# Side-chain replacements in a minibinder against a TetR-family regulator

The site on this putative TetR-family transcriptional regulator from Leptospiraceae posed a problem of mixed chemistry. Nonpolar and aromatic side chains lay along a helical surface among lysines and arginines, so a binder had to cover a greasy patch while accommodating the charges around it.

Target sequence: MRKNTYHHGDLKNSIIKSCHKLLQKKGMTDFSLREVAHLSGVSHAAVYRHFQHKDEVLEILSAIGFDRLASLQKKVAKDKKNPDEYFVKLGLVYIQFALKNPNYYKLMFQTKREKESKDLKRSKLKSYAVLVHGCRFFLKAKKRKENHRSFALMSWSLVHGFSNLSLETNFPISEGKRLNQTQIELAETMLRFAT

Starting minibinder, 85 residues: SDDDLEALAKKLRKEVKAKLKKVKKLAAKSEKNGGDYEFEFDKVDEMIAIAEVEIDDDPDWLKDALEILKIAREALKKIEKAIKK

Modelled complex:
Amino acid sequence: MRKNTYHHGDLKNSIIKSCHKLLQKKGMTDFSLREVAHLSGVSHAAVYRHFQHKDEVLEILSAIGFDRLASLQKKVAKDKKNPDEYFVKLGLVYIQFALKNPNYYKLMFQTKREKESKDLKRSKLKSYAVLVHGCRFFLKAKKRKENHRSFALMSWSLVHGFSNLSLETNFPISEGKRLNQTQIELAETMLRFAT
Amino acid sequence: SDDDLEALAKKLRKEVKAKLKKVKKLAAKSEKNGGDYEFEFDKVDEMIAIAEVEIDDDPDWLKDALEILKIAREALKKIEKAIKK
């Protein structure tokens, strides 16, 4: 099978790709760098040459998650002619990301670190800036005078809370790892209260 | 022109990012006042990140990006003066 015989030109990227697969399959607590080596078809020494600790890999995966979320939300910019639909779509993208990528979402928001790498800090900050800009745009387009940082915090709390309730509990709106039609309708109704 | 505003915003962004590095260095070296500004530095990092998104979005946001960068620059000037006090 030709599509999987070549991994992007270097070993580090191939190892990260294996880590991505293991994170999605097993979650951040259950995979090991030994499993990464096995899946990558390389020696344990080769993996440890690039990554001394699993936390280094988890930081990279977390940054990838934040960059992906920011990228998905920036694509909503094409709908800016209707500010209400723009705001709702921004929120739905967040919720859909969390439900489609629960192990990435948990890693991004539940991992405690004493120090964060420069790259992780930058990715988190970029993701936050996309949210704040979207909220400033919405408020300006609607001629609303609310404090844009407070509105952004409220908006983030809504989508973060909805996502966590859907993922972490026997809460009645949670039916698994992906958004169904009823969850989409509930999320949309919630977001429209803010428009 | 929009090209002139974009060039100004990119230039000011570069200036503010360089100033932030300088002031963080001064704070790290100061025994009296160096550790008290982490919240303010985080706010300036935030302002820079928002301005970057606004510069990339479209020309209608370039004045907003300039405005937030000027606020960030003034915040850094105040911190620098306080460190050197």

All structures and binding effects here were computed, and none was measured. Each mutant was compared with the parent, meaning the best design up to that point.

## K43Q

K43Q was predicted to leave binding about the same and was not kept. Lys43, in binder helix 2, had sat near the like charge of target Arg149, whereas glutamine rested against that arginine in a shifted pose. Relieving the repulsion apparently brought no net benefit.

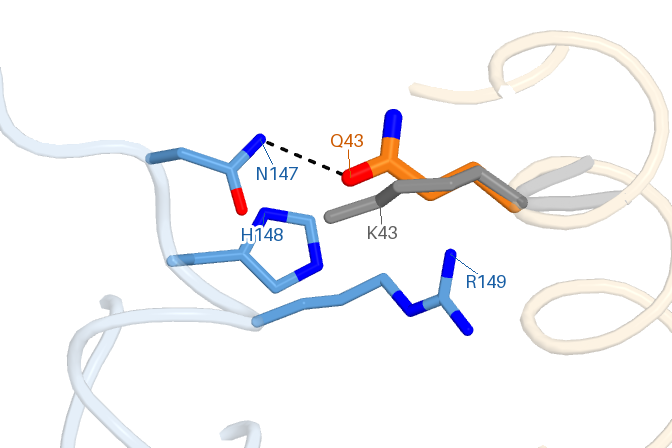
K43Q near target Asn147, His148 and Arg149, with the old binder laid onto the new pose, the old side chain gray, the new one orange and target residues blue. Only one of the repeated predictions is pictured each time, with dashes for its possible hydrogen bonds; the text follows the consensus of the predictions, so the two can differ.

## W61H and D64Q

Together, W61H and D64Q were predicted to destabilize the complex severely. In binder helix 3, Trp61 had covered target His133, Arg136, Phe137 and Lys140, while Asp64 formed a salt bridge to that lysine. The mutant could not be placed reliably, and the smaller ring, the lost charge or both could have been responsible.

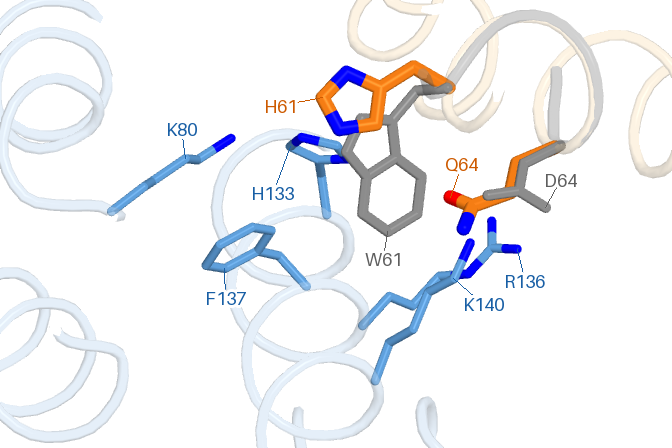
W61H and D64Q on the parent's pose, with target Lys80, His133, Arg136, Phe137 and Lys140.

## V53D

The V53D mutant was predicted to bind far more weakly. Val53 in binder helix 2 had lain against target Ala129 and His133, and no dependable pose emerged with aspartate. Burying a carboxylate there probably cost too much hydration.

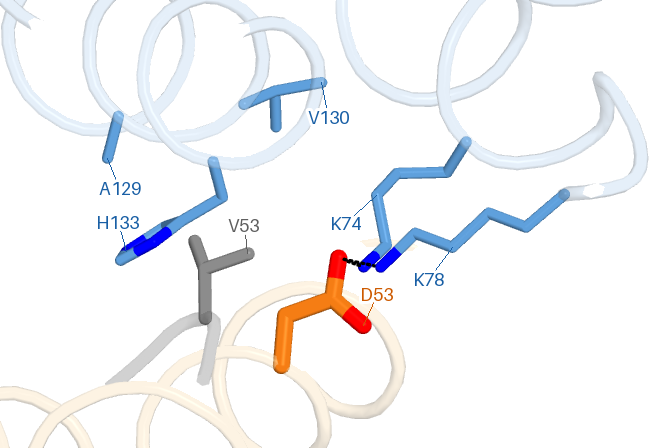
V53D with target Ala129, Val130 and His133.

## A49M

A49M weakened predicted binding. Ala49 in binder helix 2 had touched target Leu125, and methionine left the binding geometry uncertain. The longer side chain may have lacked room between the helices.

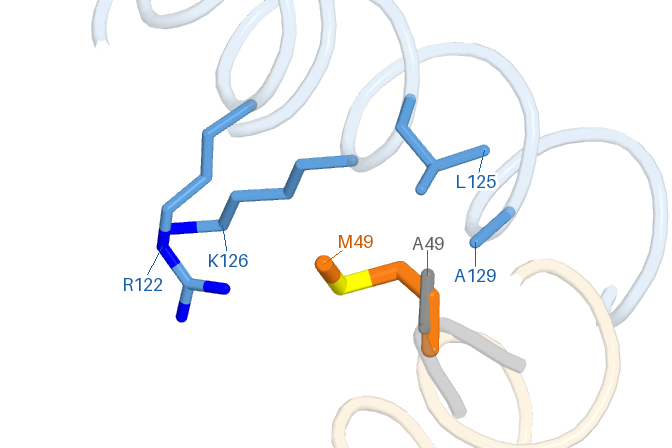
A49M beside target Arg122, Leu125, Lys126 and Ala129.

## V53I

V53I was predicted to destabilize the complex greatly. The binder valine's fit against target Ala129 and His133 gave way to an unresolved arrangement. Isoleucine is also nonpolar and adds only a methylene group, which suggested a tight limit on size.

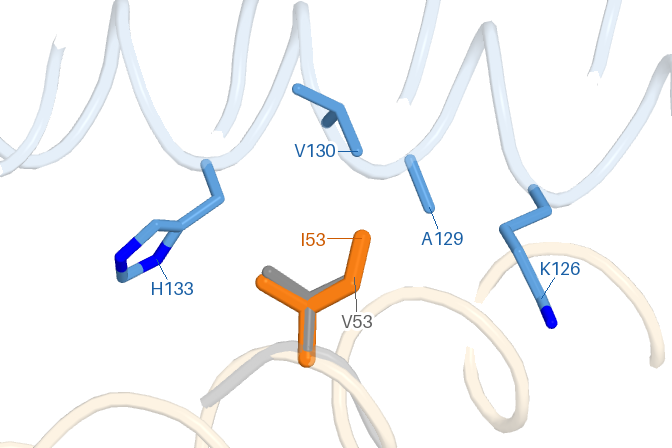
V53I on the parent's pose, with target Lys126, Ala129, Val130 and His133.

## E46L and W61R

Much weaker binding was predicted for E46L combined with W61R. Glu46 in binder helix 2 had contacted target Leu125 and Tyr128 and paired with Arg149, and the mutant had no trustworthy pose. Arginine in place of the binder's tryptophan may have been repelled by target Arg136 and Lys140, but this pair did not separate the two effects.

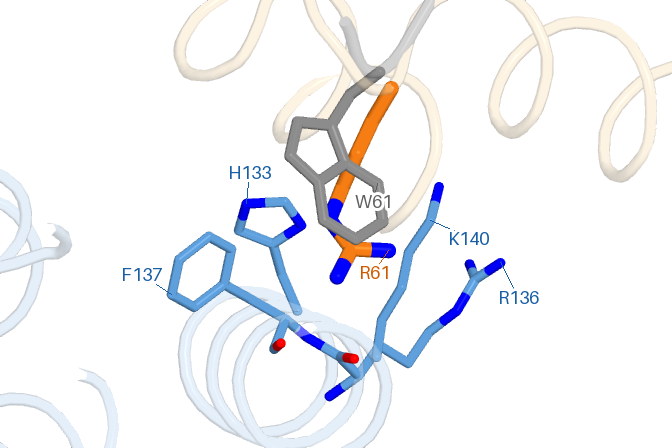
W61R on the parent's pose, with target His133, Arg136, Phe137 and Lys140.

## D56N

D56N sharply reduced the predicted stability of the complex. Asp56 in binder helix 2 had made no persistent contact with the target, and the mutant's placement was uncertain. The contacts did not explain this loss.

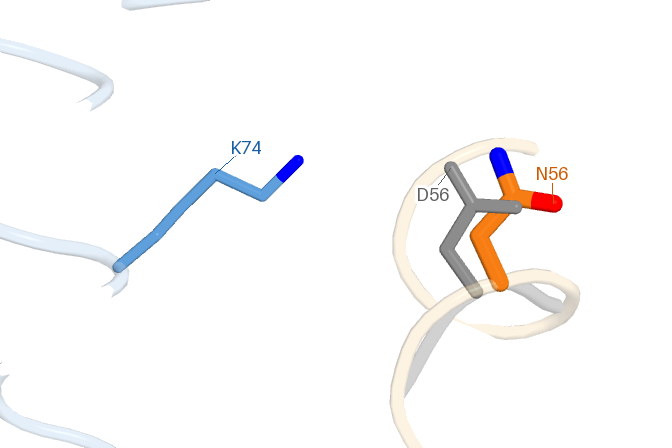
D56N on the parent's pose, with target Lys74.

## I50V

The I50V mutant was predicted to bind more tightly and became the parent. Valine in binder helix 2 met target Ala129 and Val132, just as isoleucine had. Trimming one carbon may have eased crowding while preserving a branched nonpolar surface.

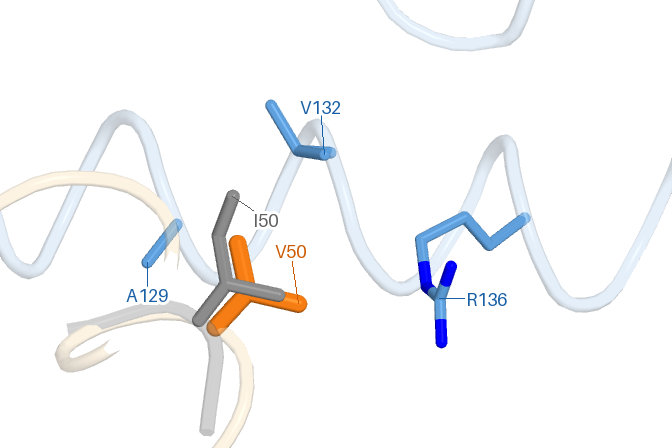
I50V with target Ala129, Val132 and Arg136.

## E54F and W61Y

E54F with W61Y was predicted to destabilize the complex strongly. Glu54 in binder helix 2 had lain against and hydrogen-bonded to target His133, and had formed a salt bridge with Arg136. Phenylalanine can make neither polar interaction, and tyrosine offers less surface than the binder's Trp61 did. No reliable pose remained, and neither replacement could be blamed alone.

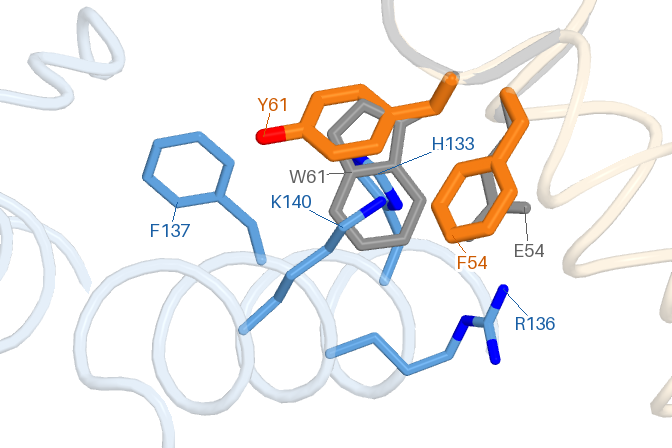
E54F and W61Y on the parent's pose, with target His133, Arg136, Phe137 and Lys140.

## E46I

Predicted binding was essentially unchanged by E46I, so the parent stayed. Isoleucine kept the binder's contact with target Tyr128 but gave up the salt bridge to Arg149. That ion pair seemed dispensable, or else nonpolar contact compensated for it.

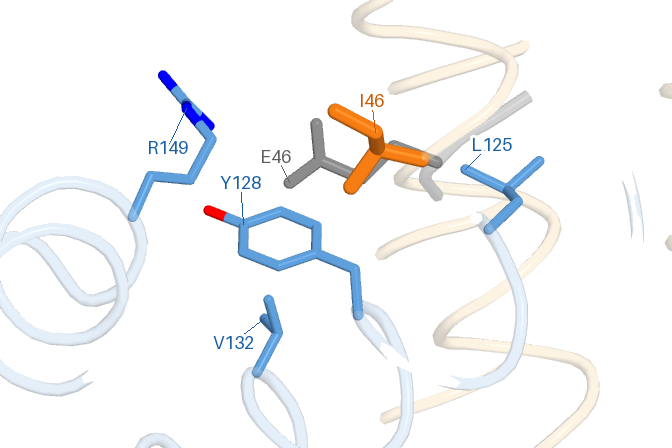
E46I among target Leu125, Tyr128, Val132 and Arg149.

## E46R

With E46R, the binder was predicted to bind far more weakly. Its glutamate had touched target Tyr128 and paired with Arg149, whereas arginine gave no well-defined complex. Since neutral isoleucine had been tolerated, repulsion from Arg149 or excess length was a likelier cause than the missing salt bridge.

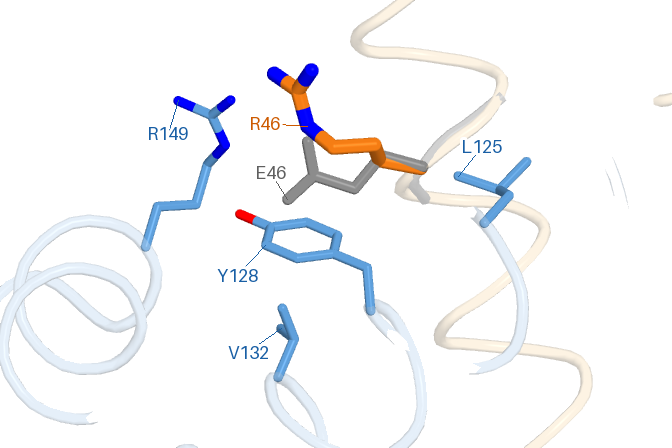
E46R on the parent's pose, with target Leu125, Tyr128, Val132 and Arg149.

## V50A

V50A caused a large predicted destabilization. Binder Val50 had nestled against target Ala129 and Val132, and the alanine mutant could not be positioned with confidence. Alanine probably left a gap, making valine the best fit of the three sizes tried.

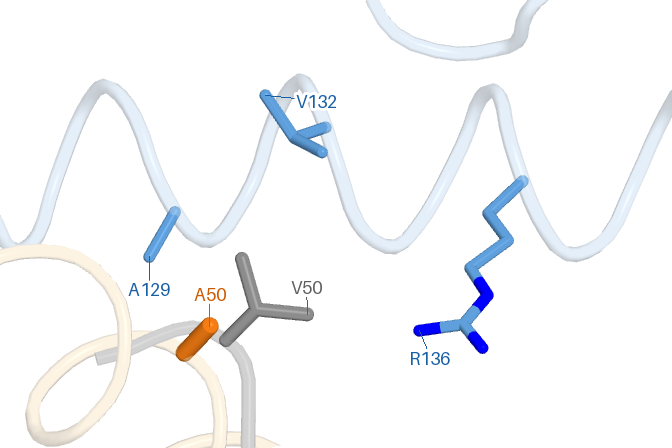
V50A facing target Ala129, Val132 and Arg136.

## I68L and I71E

The pair I68L and I71E was predicted to stabilize the complex, and both joined I50V in the parent. In binder helix 3, Leu68 settled against target Arg136, which isoleucine had only grazed. Position 71 had no lasting target contact before or after.

Elsewhere, binder Asp57 left target Lys74 for a salt bridge with Lys78 and a hydrogen bond to His133. Better packing and this polar rearrangement may both have helped, although neither replacement was tested alone.

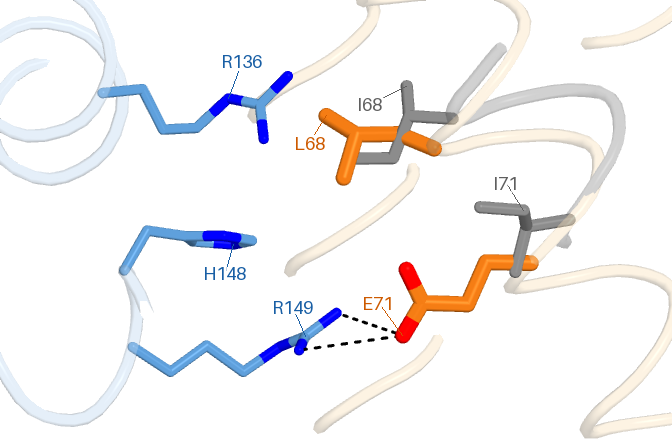
I68L and I71E with target Arg136, His148 and Arg149.

## W61N

The W61N mutant was predicted to bind more weakly. The binder's tryptophan had spanned target His133, Arg136, Phe137 and Lys140, but asparagine merely brushed Lys80, His133 and Phe137. Binder Asp57 switched from target Lys78 to Lys80, which lost its pairing with binder Asp60. Added contacts from binder Val50 and Val53 apparently could not make up for the broad indole ring.

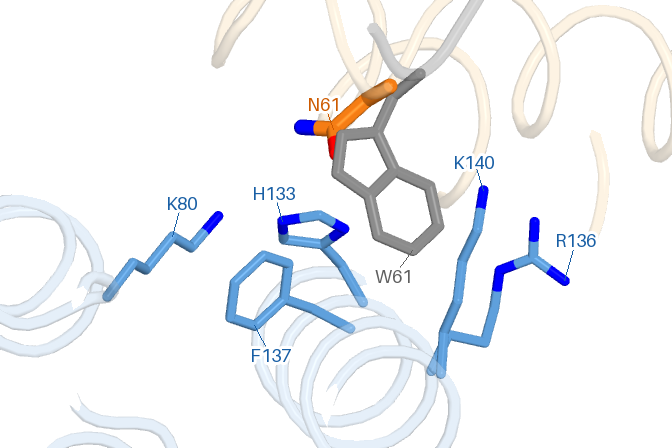
W61N with target Lys80, His133, Arg136, Phe137 and Lys140.

## A49I

A steep fall in predicted binding followed A49I. Isoleucine still met target Leu125, but the pose moved. Although binder Glu46 and Val53 gained contacts, Val53 and Glu54 lost their packing against target His133, and binder Asp57 lost its bridge to target Lys78. Taken with A49M, this suggested that bulk at position 49 disturbed the seating of the whole helix.

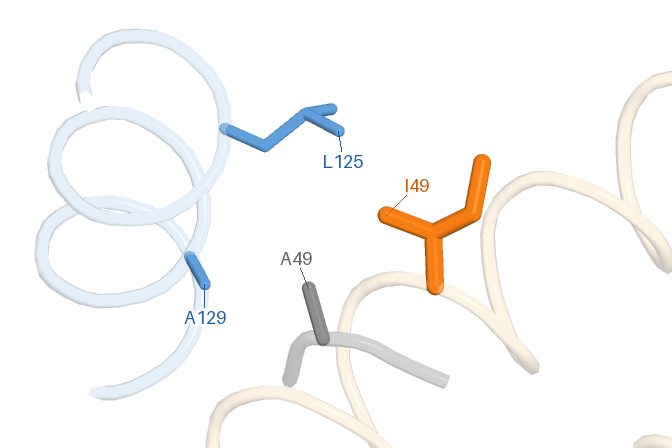
A49I beside target Leu125 and Ala129.

## E54K

E54K was predicted to destabilize the complex severely. Binder Glu54 had engaged target His133 through packing and a hydrogen bond, and Arg136 through a salt bridge. Lysine yielded no convincing pose, plausibly because it turned attraction to the arginine into repulsion.

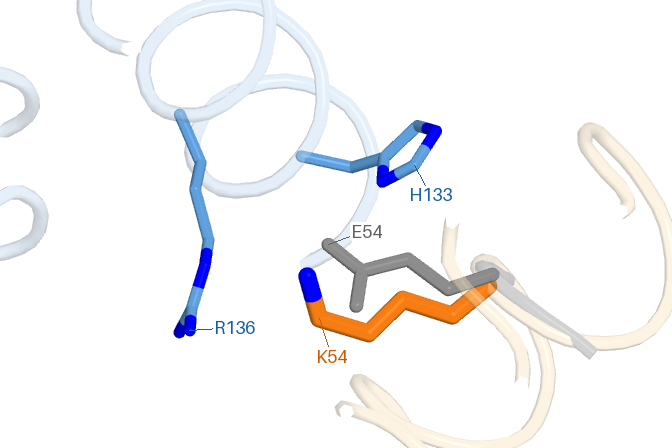
E54K with target His133 and Arg136.

## D60Q

Weaker binding was predicted for D60Q. Asp60 in binder helix 3 had formed a salt bridge with target Lys80, while glutamine made only glancing contact with Lys140. The neutral amide was probably a poor substitute for the charge.

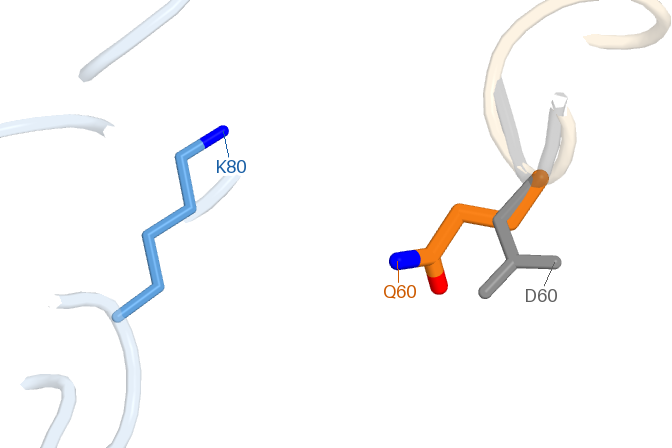
D60Q near target Lys80.

## E46L

The E46L mutant was predicted to bind more tightly and was carried forward. In this parent, binder Glu46 touched target Leu125 and Tyr128 but had no salt bridge to Arg149. Leucine kept those contacts and also reached Ala129 and Val132, probably burying more nonpolar surface.

Isoleucine had given no gain here, which could reflect its different branching or its different parent. The result also pointed toward W61R as the liability in the earlier pairing with E46L, though that parent differed too.

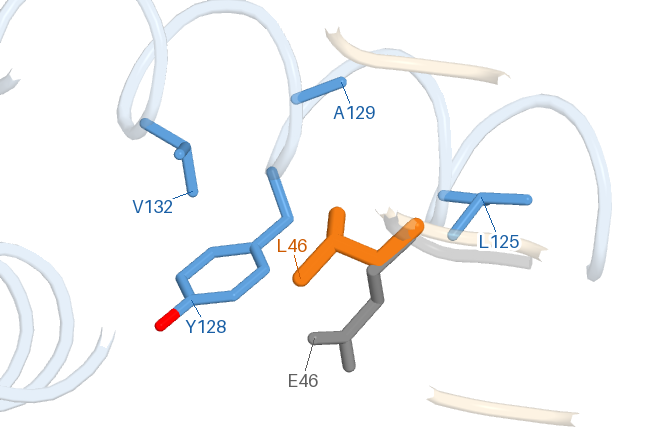
E46L with target Leu125, Tyr128, Ala129 and Val132.

## E46L, I50V, I68L and I71E combined

The best design overall carried E46L, I50V, I68L and I71E. It was predicted to bind far more tightly than the starting minibinder, with a confidently modelled interface.

Final sequence: SDDDLEALAKKLRKEVKAKLKKVKKLAAKSEKNGGDYEFEFDKVDLMIAVAEVEIDDDPDWLKDALELLKEAREALKKIEKAIKK

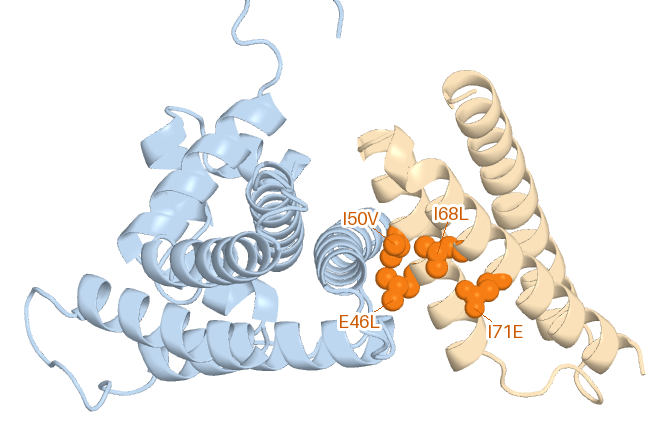
The whole final complex, with the target pale blue, the binder pale orange and the side chains that differ from the start as orange spheres.

The predictions favored a closely sized nonpolar face on binder helix 2, set against target Leu125, Tyr128, Ala129, Val132 and His133. That meant leucine at binder position 46, alanine at 49 and valines at 50 and 53. On helix 3, they favored the broad ring of Trp61, since every mutant lacking it fared worse, although only W61N changed it alone. Binder Leu68 against target Arg136 was supported only in combination with Glu71.

Around this core, the predictions favored acidic binder residues facing the target's positive charges: Glu54 to Arg136, Asp57 to Lys78, Asp60 to Lys80 and Asp64 to Lys140. Single replacements supported Glu54 and Asp60 directly, and also argued for keeping Asp56 despite its lack of a steady partner. The changes to avoid in the binder were extra bulk at 49 or 53, an acid at 53, shrinking 50 to alanine, a small polar residue at 61, and positive charge at 46 or 54.